# A minibinder for a cupin-domain protein, mutation by mutation

The target is a ChrR-like cupin domain-containing protein from Pseudomonadota.

Target sequence: MKHSLDLKKLFTLGAMLIALQGVTQGAIAASSAEPTASQLAPELINPGQFKWQKTLPELGDKSPEYAILHADSKTGLTTLMFRTPVAVHIKPHTHDRAETHVVLVGGTHVFESNGVRYNIENGGFFRAPGGVEHEAWLPAGSQTFNILESGWVVNWLHGGPSAEDIDQYPPQTTH

Starting binder sequence: SDSAELERLLFALQQAIDNGPDGKPSPATEQAARALAQLLRRRPDLKLSGYVRYLRKKAERGNRAAQQILRDIYRQAQ

A model of the two together, with the target as the first chain:
Amino acid sequence: MKHSLDLKKLFTLGAMLIALQGVTQGAIAASSAEPTASQLAPELINPGQFKWQKTLPELGDKSPEYAILHADSKTGLTTLMFRTPVAVHIKPHTHDRAETHVVLVGGTHVFESNGVRYNIENGGFFRAPGGVEHEAWLPAGSQTFNILESGWVVNWLHGGPSAEDIDQYPPQTTH
Amino acid sequence: SDSAELERLLFALQQAIDNGPDGKPSPATEQAARALAQLLRRRPDLKLSGYVRYLRKKAERGNRAAQQILRDIYRQAQ
Repeated sequence: MKHSLDLKKLFTLGAMLIALQGVTQGAIAASSAEPTASQLAPELINPGQFKWQKTLPELGDKSPEYAILHADSKTGLTTLMFRTPVAVHIKPHTHDRAETHVVLVGGTHVFESNGVRYNIENGGFFRAPGGVEHEAWLPAGSQTFNILESGWVVNWLHGGPSAEDIDQYPPQTTH
Repeated sequence: SDSAELERLLFALQQAIDNGPDGKPSPATEQAARALAQLLRRRPDLKLSGYVRYLRKKAERGNRAAQQILRDIYRQAQ
């Protein structure tokens, strides 16, 4: 990324200057905003507290859903739950850094990358390194726990999620 | 939390851009972009990770929503 439009770099420089000014301006114990409590304390979110959002709201109950559990303000690292009421194709994409999938329920999740098929069972762990193209087919009734080292942004190769993705199954393999 | 809201807004904007026309952004896309700008003004420490790279790729291919959002992000950084 040679011609940096990296807002984080610009904000990091500005934030560094602001933090230095705060420190050099003396003991403003109660005047500055306290560090966010989520960065200093444990977090608990039980399943009944998940805040599910639809990826394709126009599809209603057929839409895949996600619930963000934690998003780190400094690194962008994001953890979420993802569930598929019906079978779905996750189109080819990359992430800037690694993405981890742990299959919680729903049987075999099928991933493909560079011509290789990976079958992920319940309890299985799959990690796609940053920049590595992959796609997936998630069965009906599945749920995963996902770790996104660079946040929820997805680099789609052929367009993002759409209604055509529903009720899609992995292609039959051939020799 | 503001970090979780950022990720929700980024995902929603990306989906709106991917599924929308390359021309003028929809009103929903414009509203989400304004919410993003307001959040970043409040929280300039939040990480945009790969979102700028995604927007640059779309803008280079003529997507006007991506072009406008990039200009807004640069204006916010000043």

Nothing here has been put to an experimental test: the structures and the effects of every mutation are computed predictions.

## 1. Phenylalanine in place of Gln76

The first mutation sat on the binder's fourth helix, close to its C-terminus. It replaced a polar, uncharged side chain with a large aromatic one. The starting design, which served as the template, had no confidently predicted pose, so no contact could be assigned to Gln76.

The mutant underperformed the template in silico. It too lacked a confident pose, so Phe76 had no dependable partner on the target, and the contacts cannot explain the drop. The starting design remained the template.

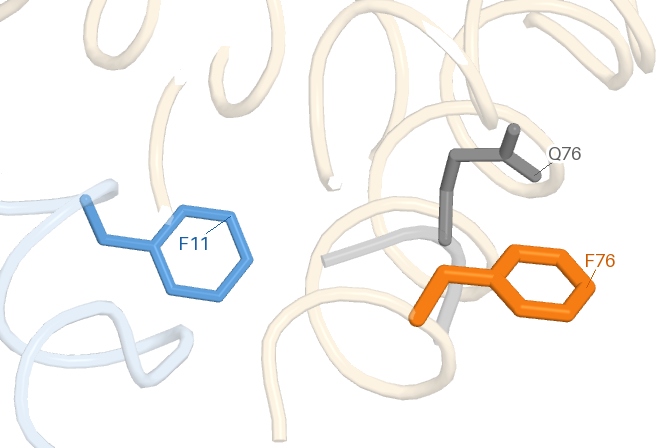
Phenylalanine in place of Gln76, with target residue Phe11 drawn; in the close-ups the old side chain is gray, the new one orange and the target's residues blue. Here and below, any dashes link polar atoms that lie close in one sampled model; only those that persist from model to model count as bonds in the text.

## 2. Glutamine in place of Glu7

Position 7 lies on the binder's first helix. With the template still unplaced on the target, nothing could be said about what Glu7 touched. The mutation kept the side chain's length almost unchanged but exchanged a negatively charged carboxylate for a neutral amide.

In silico, this mutant outperformed the template by a wide margin and became the new template. A confident pose now appeared, in which Gln7 lay against the target's Thr78 and its side chain hydrogen-bonded to the backbone of the target's Trp152. The likely reason is charge: an amide can form such a bond without burying a negative charge at the interface.

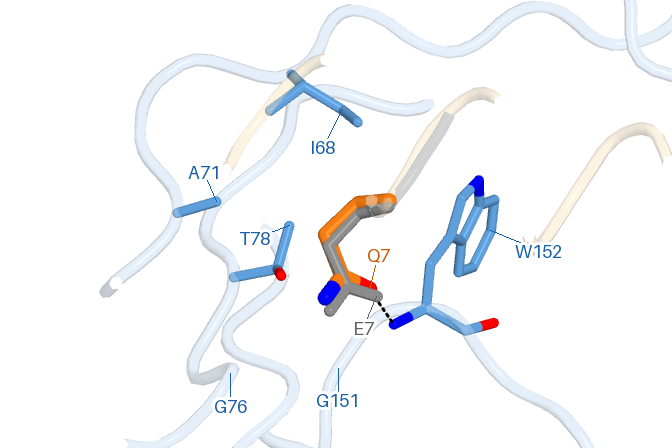
Glutamine in place of Glu7, with the old binder laid onto the new pose and target residues Ile68, Ala71, Gly76, Thr78, Gly151 and Trp152 drawn.

## 3. Proline in place of Gln7

The next mutation returned to the same position. In the template, Gln7 contacted Thr78 and hydrogen-bonded through its side chain to the backbone of Trp152. Proline has no side-chain group that can form that bond, and it fits poorly within a helix.

The mutant fell far short of the template in silico, and the confident pose disappeared. Both the missing amide and a disturbed first helix could plausibly have contributed; the prediction does not separate them. Gln7 stayed.

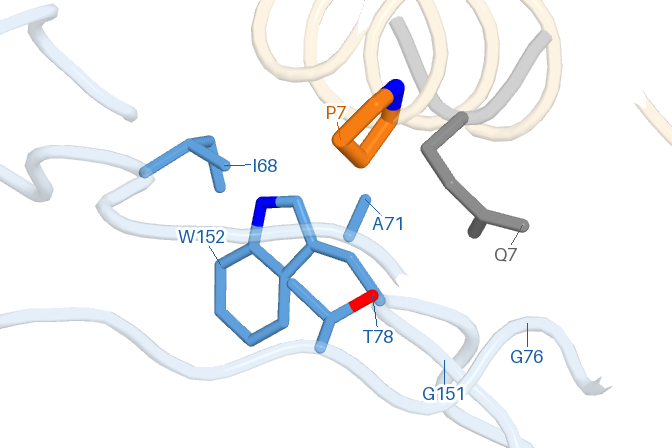
Proline in place of Gln7, with target residues Ile68, Ala71, Gly76, Thr78, Gly151 and Trp152 drawn.

## 4. Serine in place of Gly50

Gly50 is on the binder's third helix, where it made only marginal contact with the target's Asp96. Serine added a small side chain ending in a hydroxyl.

This was another large loss: the mutant strongly underperformed in silico, again without a confident pose. With no contacts to inspect, the cause is uncertain, though a polar group may have been unwelcome at this close approach. The template kept Gly50.

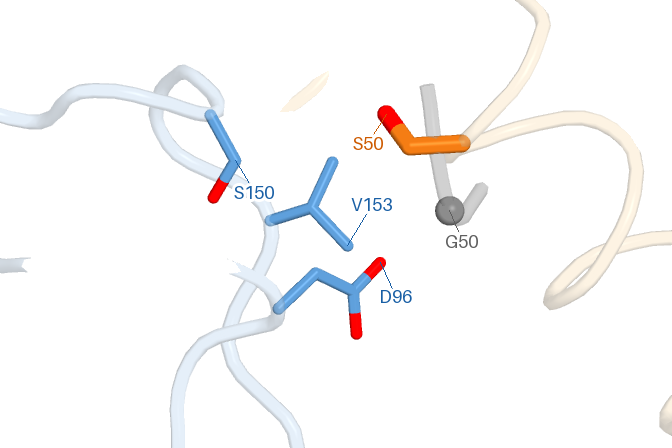
Serine in place of Gly50, with target residues Asp96, Ser150 and Val153 drawn.

## 5. Phenylalanine in place of Tyr51

One residue further along the third helix, Tyr51 rested its ring against the target's Val153. The mutation removed the hydroxyl and left the aromatic ring.

The mutant outperformed the template in silico and took its place. Phe51 still packed against Val153, although the binder had shifted somewhat on the target. A plausible reading is that the less polar ring suited this hydrophobic neighbor better, since the tyrosine hydroxyl had no recorded partner on the target.

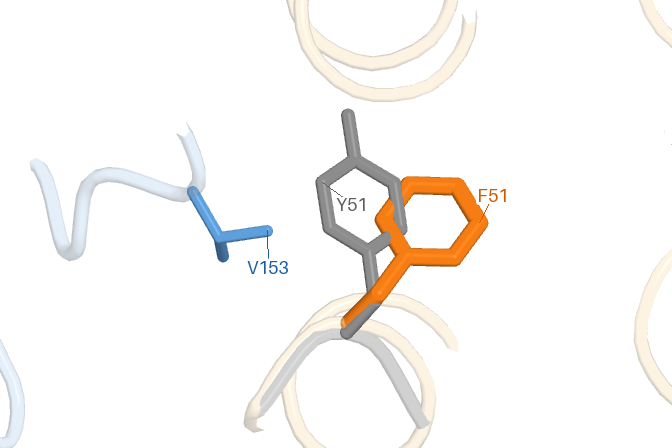
Phenylalanine in place of Tyr51, with the old binder laid onto the new pose and target residue Val153 drawn.

## 6. Tyrosine in place of Gln7, with glutamine in place of Asp45

This mutant carried two mutations. On the first helix, Gln7 still contacted Thr78 and hydrogen-bonded to the backbone of Trp152. Asp45, in a loop of the binder, only grazed the target's Ser73.

The pair underperformed the template by a large margin in silico, and no confident pose survived. Tyrosine is much bulkier than glutamine and lacks its amide, so the change at position 7 may well have done harm. But the two mutations were made together, and the loss cannot be assigned to either one. Both were dropped.

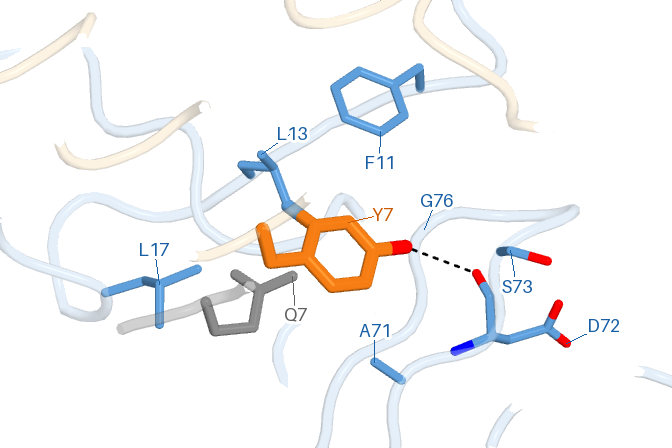
Tyrosine in place of Gln7, with target residues Phe11, Leu13, Leu17, Ala71, Asp72, Ser73 and Gly76 drawn.

## 7. Leucine in place of Arg53

Arg53, on the third helix, formed a salt bridge with the target's Asp96 and a hydrogen bond to the target's Asn155. Leucine could do neither.

The mutant underperformed the template in silico. Leu53 held no steady contact with the target, and the binder moved. Elsewhere, the binder's Ala4 came to rest on the target's Ile68 and its Gln14 on Val154, but these gains evidently did not compensate. Loss of the positive charge opposite Asp96 is the simplest explanation. Arg53 was retained.

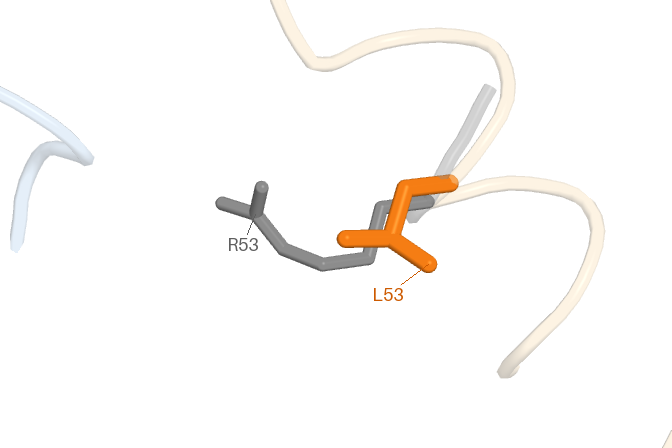
Leucine in place of Arg53, with the old binder laid onto the new pose and no target residue close enough to be drawn.

## 8. Isoleucine in place of Leu10, with glutamate in place of Asp18

Both mutations fell on the first helix, and both were conservative. Leu10 packed against Val153 of the target, and isoleucine is a hydrophobic residue of the same size but different shape. Asp18 made slight contact with the target's Trp156 and Gly160; glutamate keeps the negative charge on a longer side chain.

Together they outperformed the template in silico, and both were carried forward. Ile10 maintained the contact with Val153, while Glu18 packed more firmly on Trp156 and Gly160. After a shift in pose, Ala4 also met Ile68, and the side chain of Gln14 hydrogen-bonded to the backbone of Trp152. Glutamate's extra reach may have helped, but the two mutations were never tested apart, so the credit remains shared.

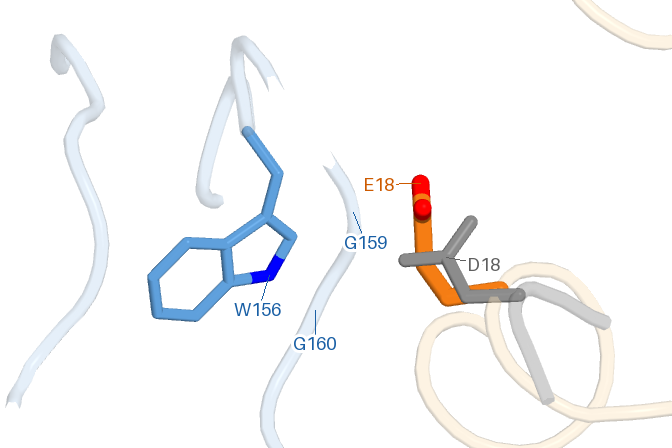
Glutamate in place of Asp18, with target residues Trp156, Gly159 and Gly160 drawn.

## 9. Leucine in place of Ser3

Ser3, near the start of the first helix, packed against Ala71 and Ser73 of the target. Leucine offered a larger, wholly hydrophobic side chain at the same place.

The mutant did far worse than the template in silico, even though Leu3 touched the same two residues. The rest of the interface had rearranged: Gln7 now met Ile68 and the binder's Tyr54 met Val153, while Ile10 lost Val153 and Gln15 lost its hydrogen bond to the backbone of the target's Thr55. The added bulk may have displaced the helix. Ser3 was kept.

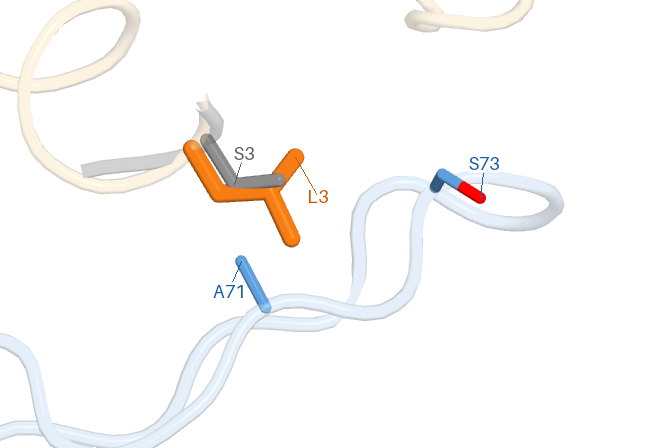
Leucine in place of Ser3, with the old binder laid onto the new pose and target residues Ala71 and Ser73 drawn.

## 10. Arginine in place of Lys57

Lys57, further along the third helix, had no steady contact with the target. Arginine preserved its positive charge while changing the shape of its end group.

In silico the mutant was on a par with the template, neither outperforming nor underperforming it to any real degree. The pose shifted and Arg57 brushed against Asn155, a contact apparently too slight to matter. Lys57 stayed in the template.

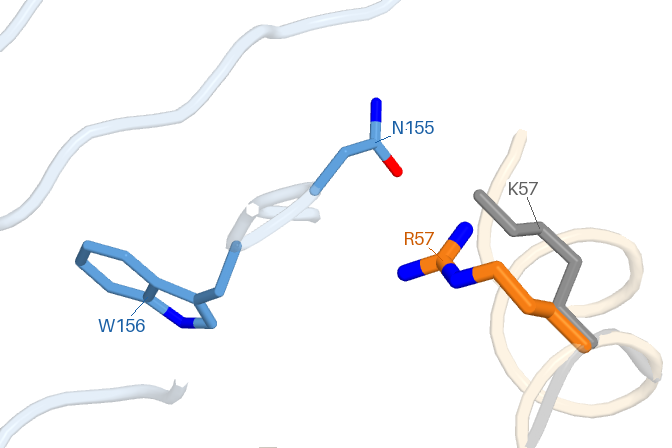
Arginine in place of Lys57, with the old binder laid onto the new pose and target residues Asn155 and Trp156 drawn.

## 11. Tryptophan in place of Gly50

Gly50 now lay at the edge of contact with both Asp96 and Val153. The mutation put the largest natural side chain where there had been none.

The mutant underperformed heavily in silico. This was despite new contacts: Trp50 hydrogen-bonded through its side chain to the backbone of the target's Thr75 and packed on Arg97 and Ser150, and Tyr54 reached Val153. Ile10, however, lost Val153 as the pose shifted. There was probably too little room for such a large group without moving the binder. Gly50 remained.

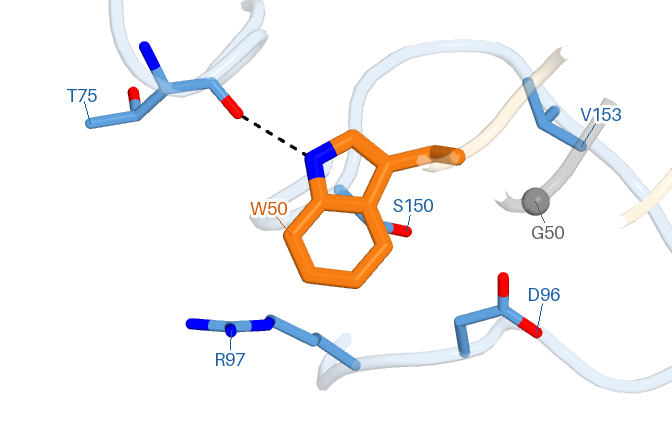
Tryptophan in place of Gly50, with target residues Thr75, Asp96, Arg97, Ser150 and Val153 drawn.

## 12. Alanine in place of Gly50

The same glycine, still only skimming Asp96 and Val153, was next given a single methyl group.

This mutant outperformed the template in silico and replaced it. Ala50 packed on Val153, Tyr54 joined it there, and the binder's Lys47 settled against the target's Gly76. Ile10 gave up its own contact with Val153. A methyl group is small and nonpolar, which probably suits a tight spot beside a valine.

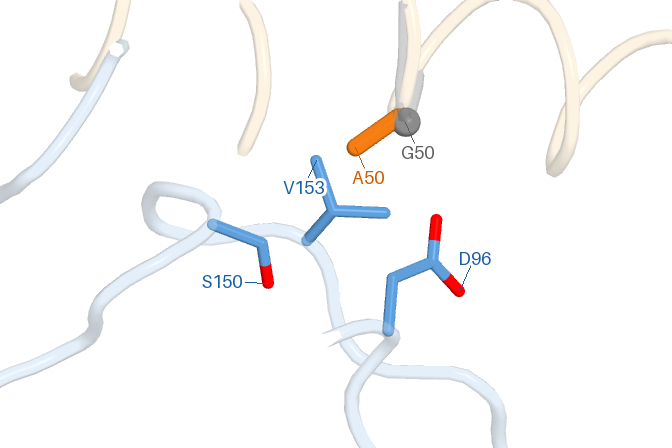
Alanine in place of Gly50, with the old binder laid onto the new pose and target residues Asp96, Ser150 and Val153 drawn.

## 13. Phenylalanine in place of Gln14

In the template, the side chain of Gln14 on the first helix hydrogen-bonded to the backbone of Trp152 and Val154, and it packed on Val153 between them. Phenylalanine could offer hydrophobic contact but no side-chain hydrogen bonds.

The mutant underperformed by a large margin in silico, and its pose was no longer confident. The lost hydrogen bonds are the likeliest cause. Gln14 was kept.

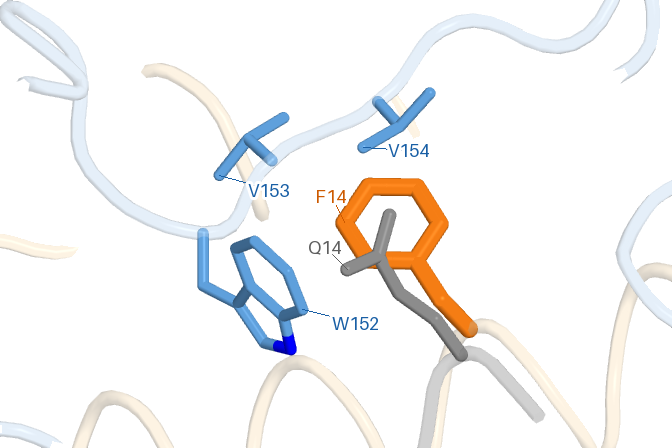
Phenylalanine in place of Gln14, with target residues Trp152, Val153 and Val154 drawn.

## 14. Glycine in place of Ala4, with leucine in place of Phe11

Again two mutations shared the first helix. Ala4 lightly touched Ile68 and Ala71, while Phe11 packed its ring on Thr55, Tyr66 and Trp152 of the target.

The double mutant underperformed the template in silico. Gly4 kept the same light contacts. Leu11 held on to Tyr66 and Trp152 but not Thr55, and the binder's Arg8 lost its contact with the target's Gln53 as the pose shifted. Losing the aromatic ring may have weakened the packing, but the effect of glycine was not isolated. Neither mutation was adopted.

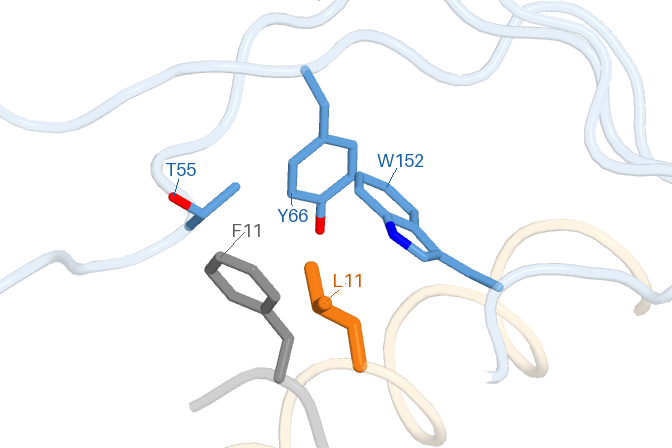
Leucine in place of Phe11, with target residues Thr55, Tyr66 and Trp152 drawn.

## 15. Arginine in place of Asn19

Asn19, toward the end of the first helix, hydrogen-bonded through its side chain to the backbone of the target's Pro161. Arginine brought length and a positive charge.

The mutant matched the template in silico. Arg19 gave up the bond to Pro161 and formed a salt bridge with the target's Glu58, with some movement of the binder. One interaction seems to have paid for the other. The template kept Asn19.

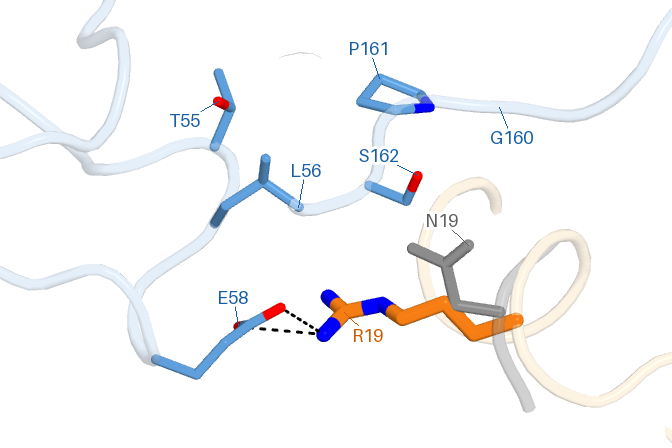
Arginine in place of Asn19, with target residues Thr55, Leu56, Glu58, Gly160, Pro161 and Ser162 drawn.

## 16. Valine in place of Ala4

Ala4, which touched Ile68 and Ala71 only lightly, was replaced by a somewhat larger hydrophobic residue.

The result was level with the template in silico. Val4 packed on Ile68 and His70, but the pose shifted and Arg8 lost its contact with Tyr66. The local gain may have been offset by that loss. Ala4 stayed.

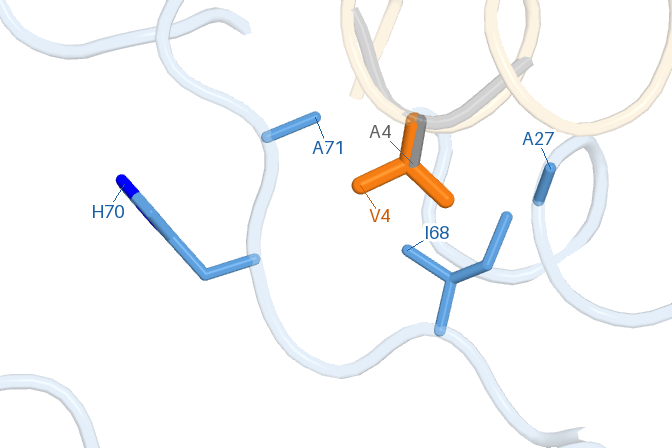
Valine in place of Ala4, with the old binder laid onto the new pose and target residues Ala27, Ile68, His70 and Ala71 drawn.

## The final design

The best design was the mutant from trial 12. It carried Gln7, Ile10, Glu18, Ala50 and Phe51, outperformed the starting design by a wide margin in silico, and had a confidently predicted interface.

Final binder sequence: SDSAELQRLIFALQQAIENGPDGKPSPATEQAARALAQLLRRRPDLKLSAFVRYLRKKAERGNRAAQQILRDIYRQAQ

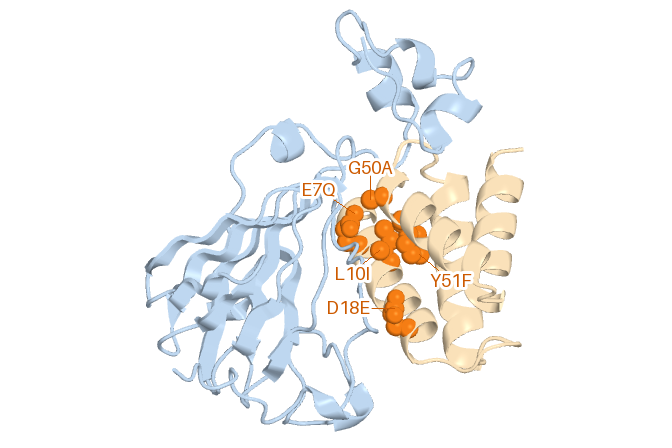
The whole final complex, with the target pale blue, the binder pale orange and the side chains that differ from the start shown as orange spheres.

## What this target wants from a binder

The predictions favor a first helix that meets the target's exposed backbone with neutral, hydrogen-bonding side chains. Glutamine at position 7 was the clearest case: glutamate and proline there both fared far worse, as did tyrosine, though it was tested alongside another change. Glutamine at position 14 also appears important, since phenylalanine could not stand in for it.

Between these polar contacts, position 11 seems to want an aromatic ring against Thr55, Tyr66 and Trp152, a tentative lesson because its one replacement came with a second mutation. Position 3 favored small serine over bulky leucine. Glutamate at position 18 looks suitable beside Trp156 and Gly160, but its benefit was never separated from that of Ile10.

On the third helix, position 50 calls for something small and nonpolar near Val153: alanine did better than glycine, while serine and tryptophan did much worse, serine in an earlier template. Phenylalanine was preferred to tyrosine at position 51, and arginine at position 53 should be kept to pair with Asp96. Positions 4, 19 and 57 tolerated the single mutations tried there.

What to avoid, on these predictions, is a negative charge at position 7, a hydrophobic replacement for a side chain that bonds to the target's backbone or to Asp96, and bulk where the helices come close. New contacts alone were a poor guide: several mutants gained some and still underperformed when the binder shifted.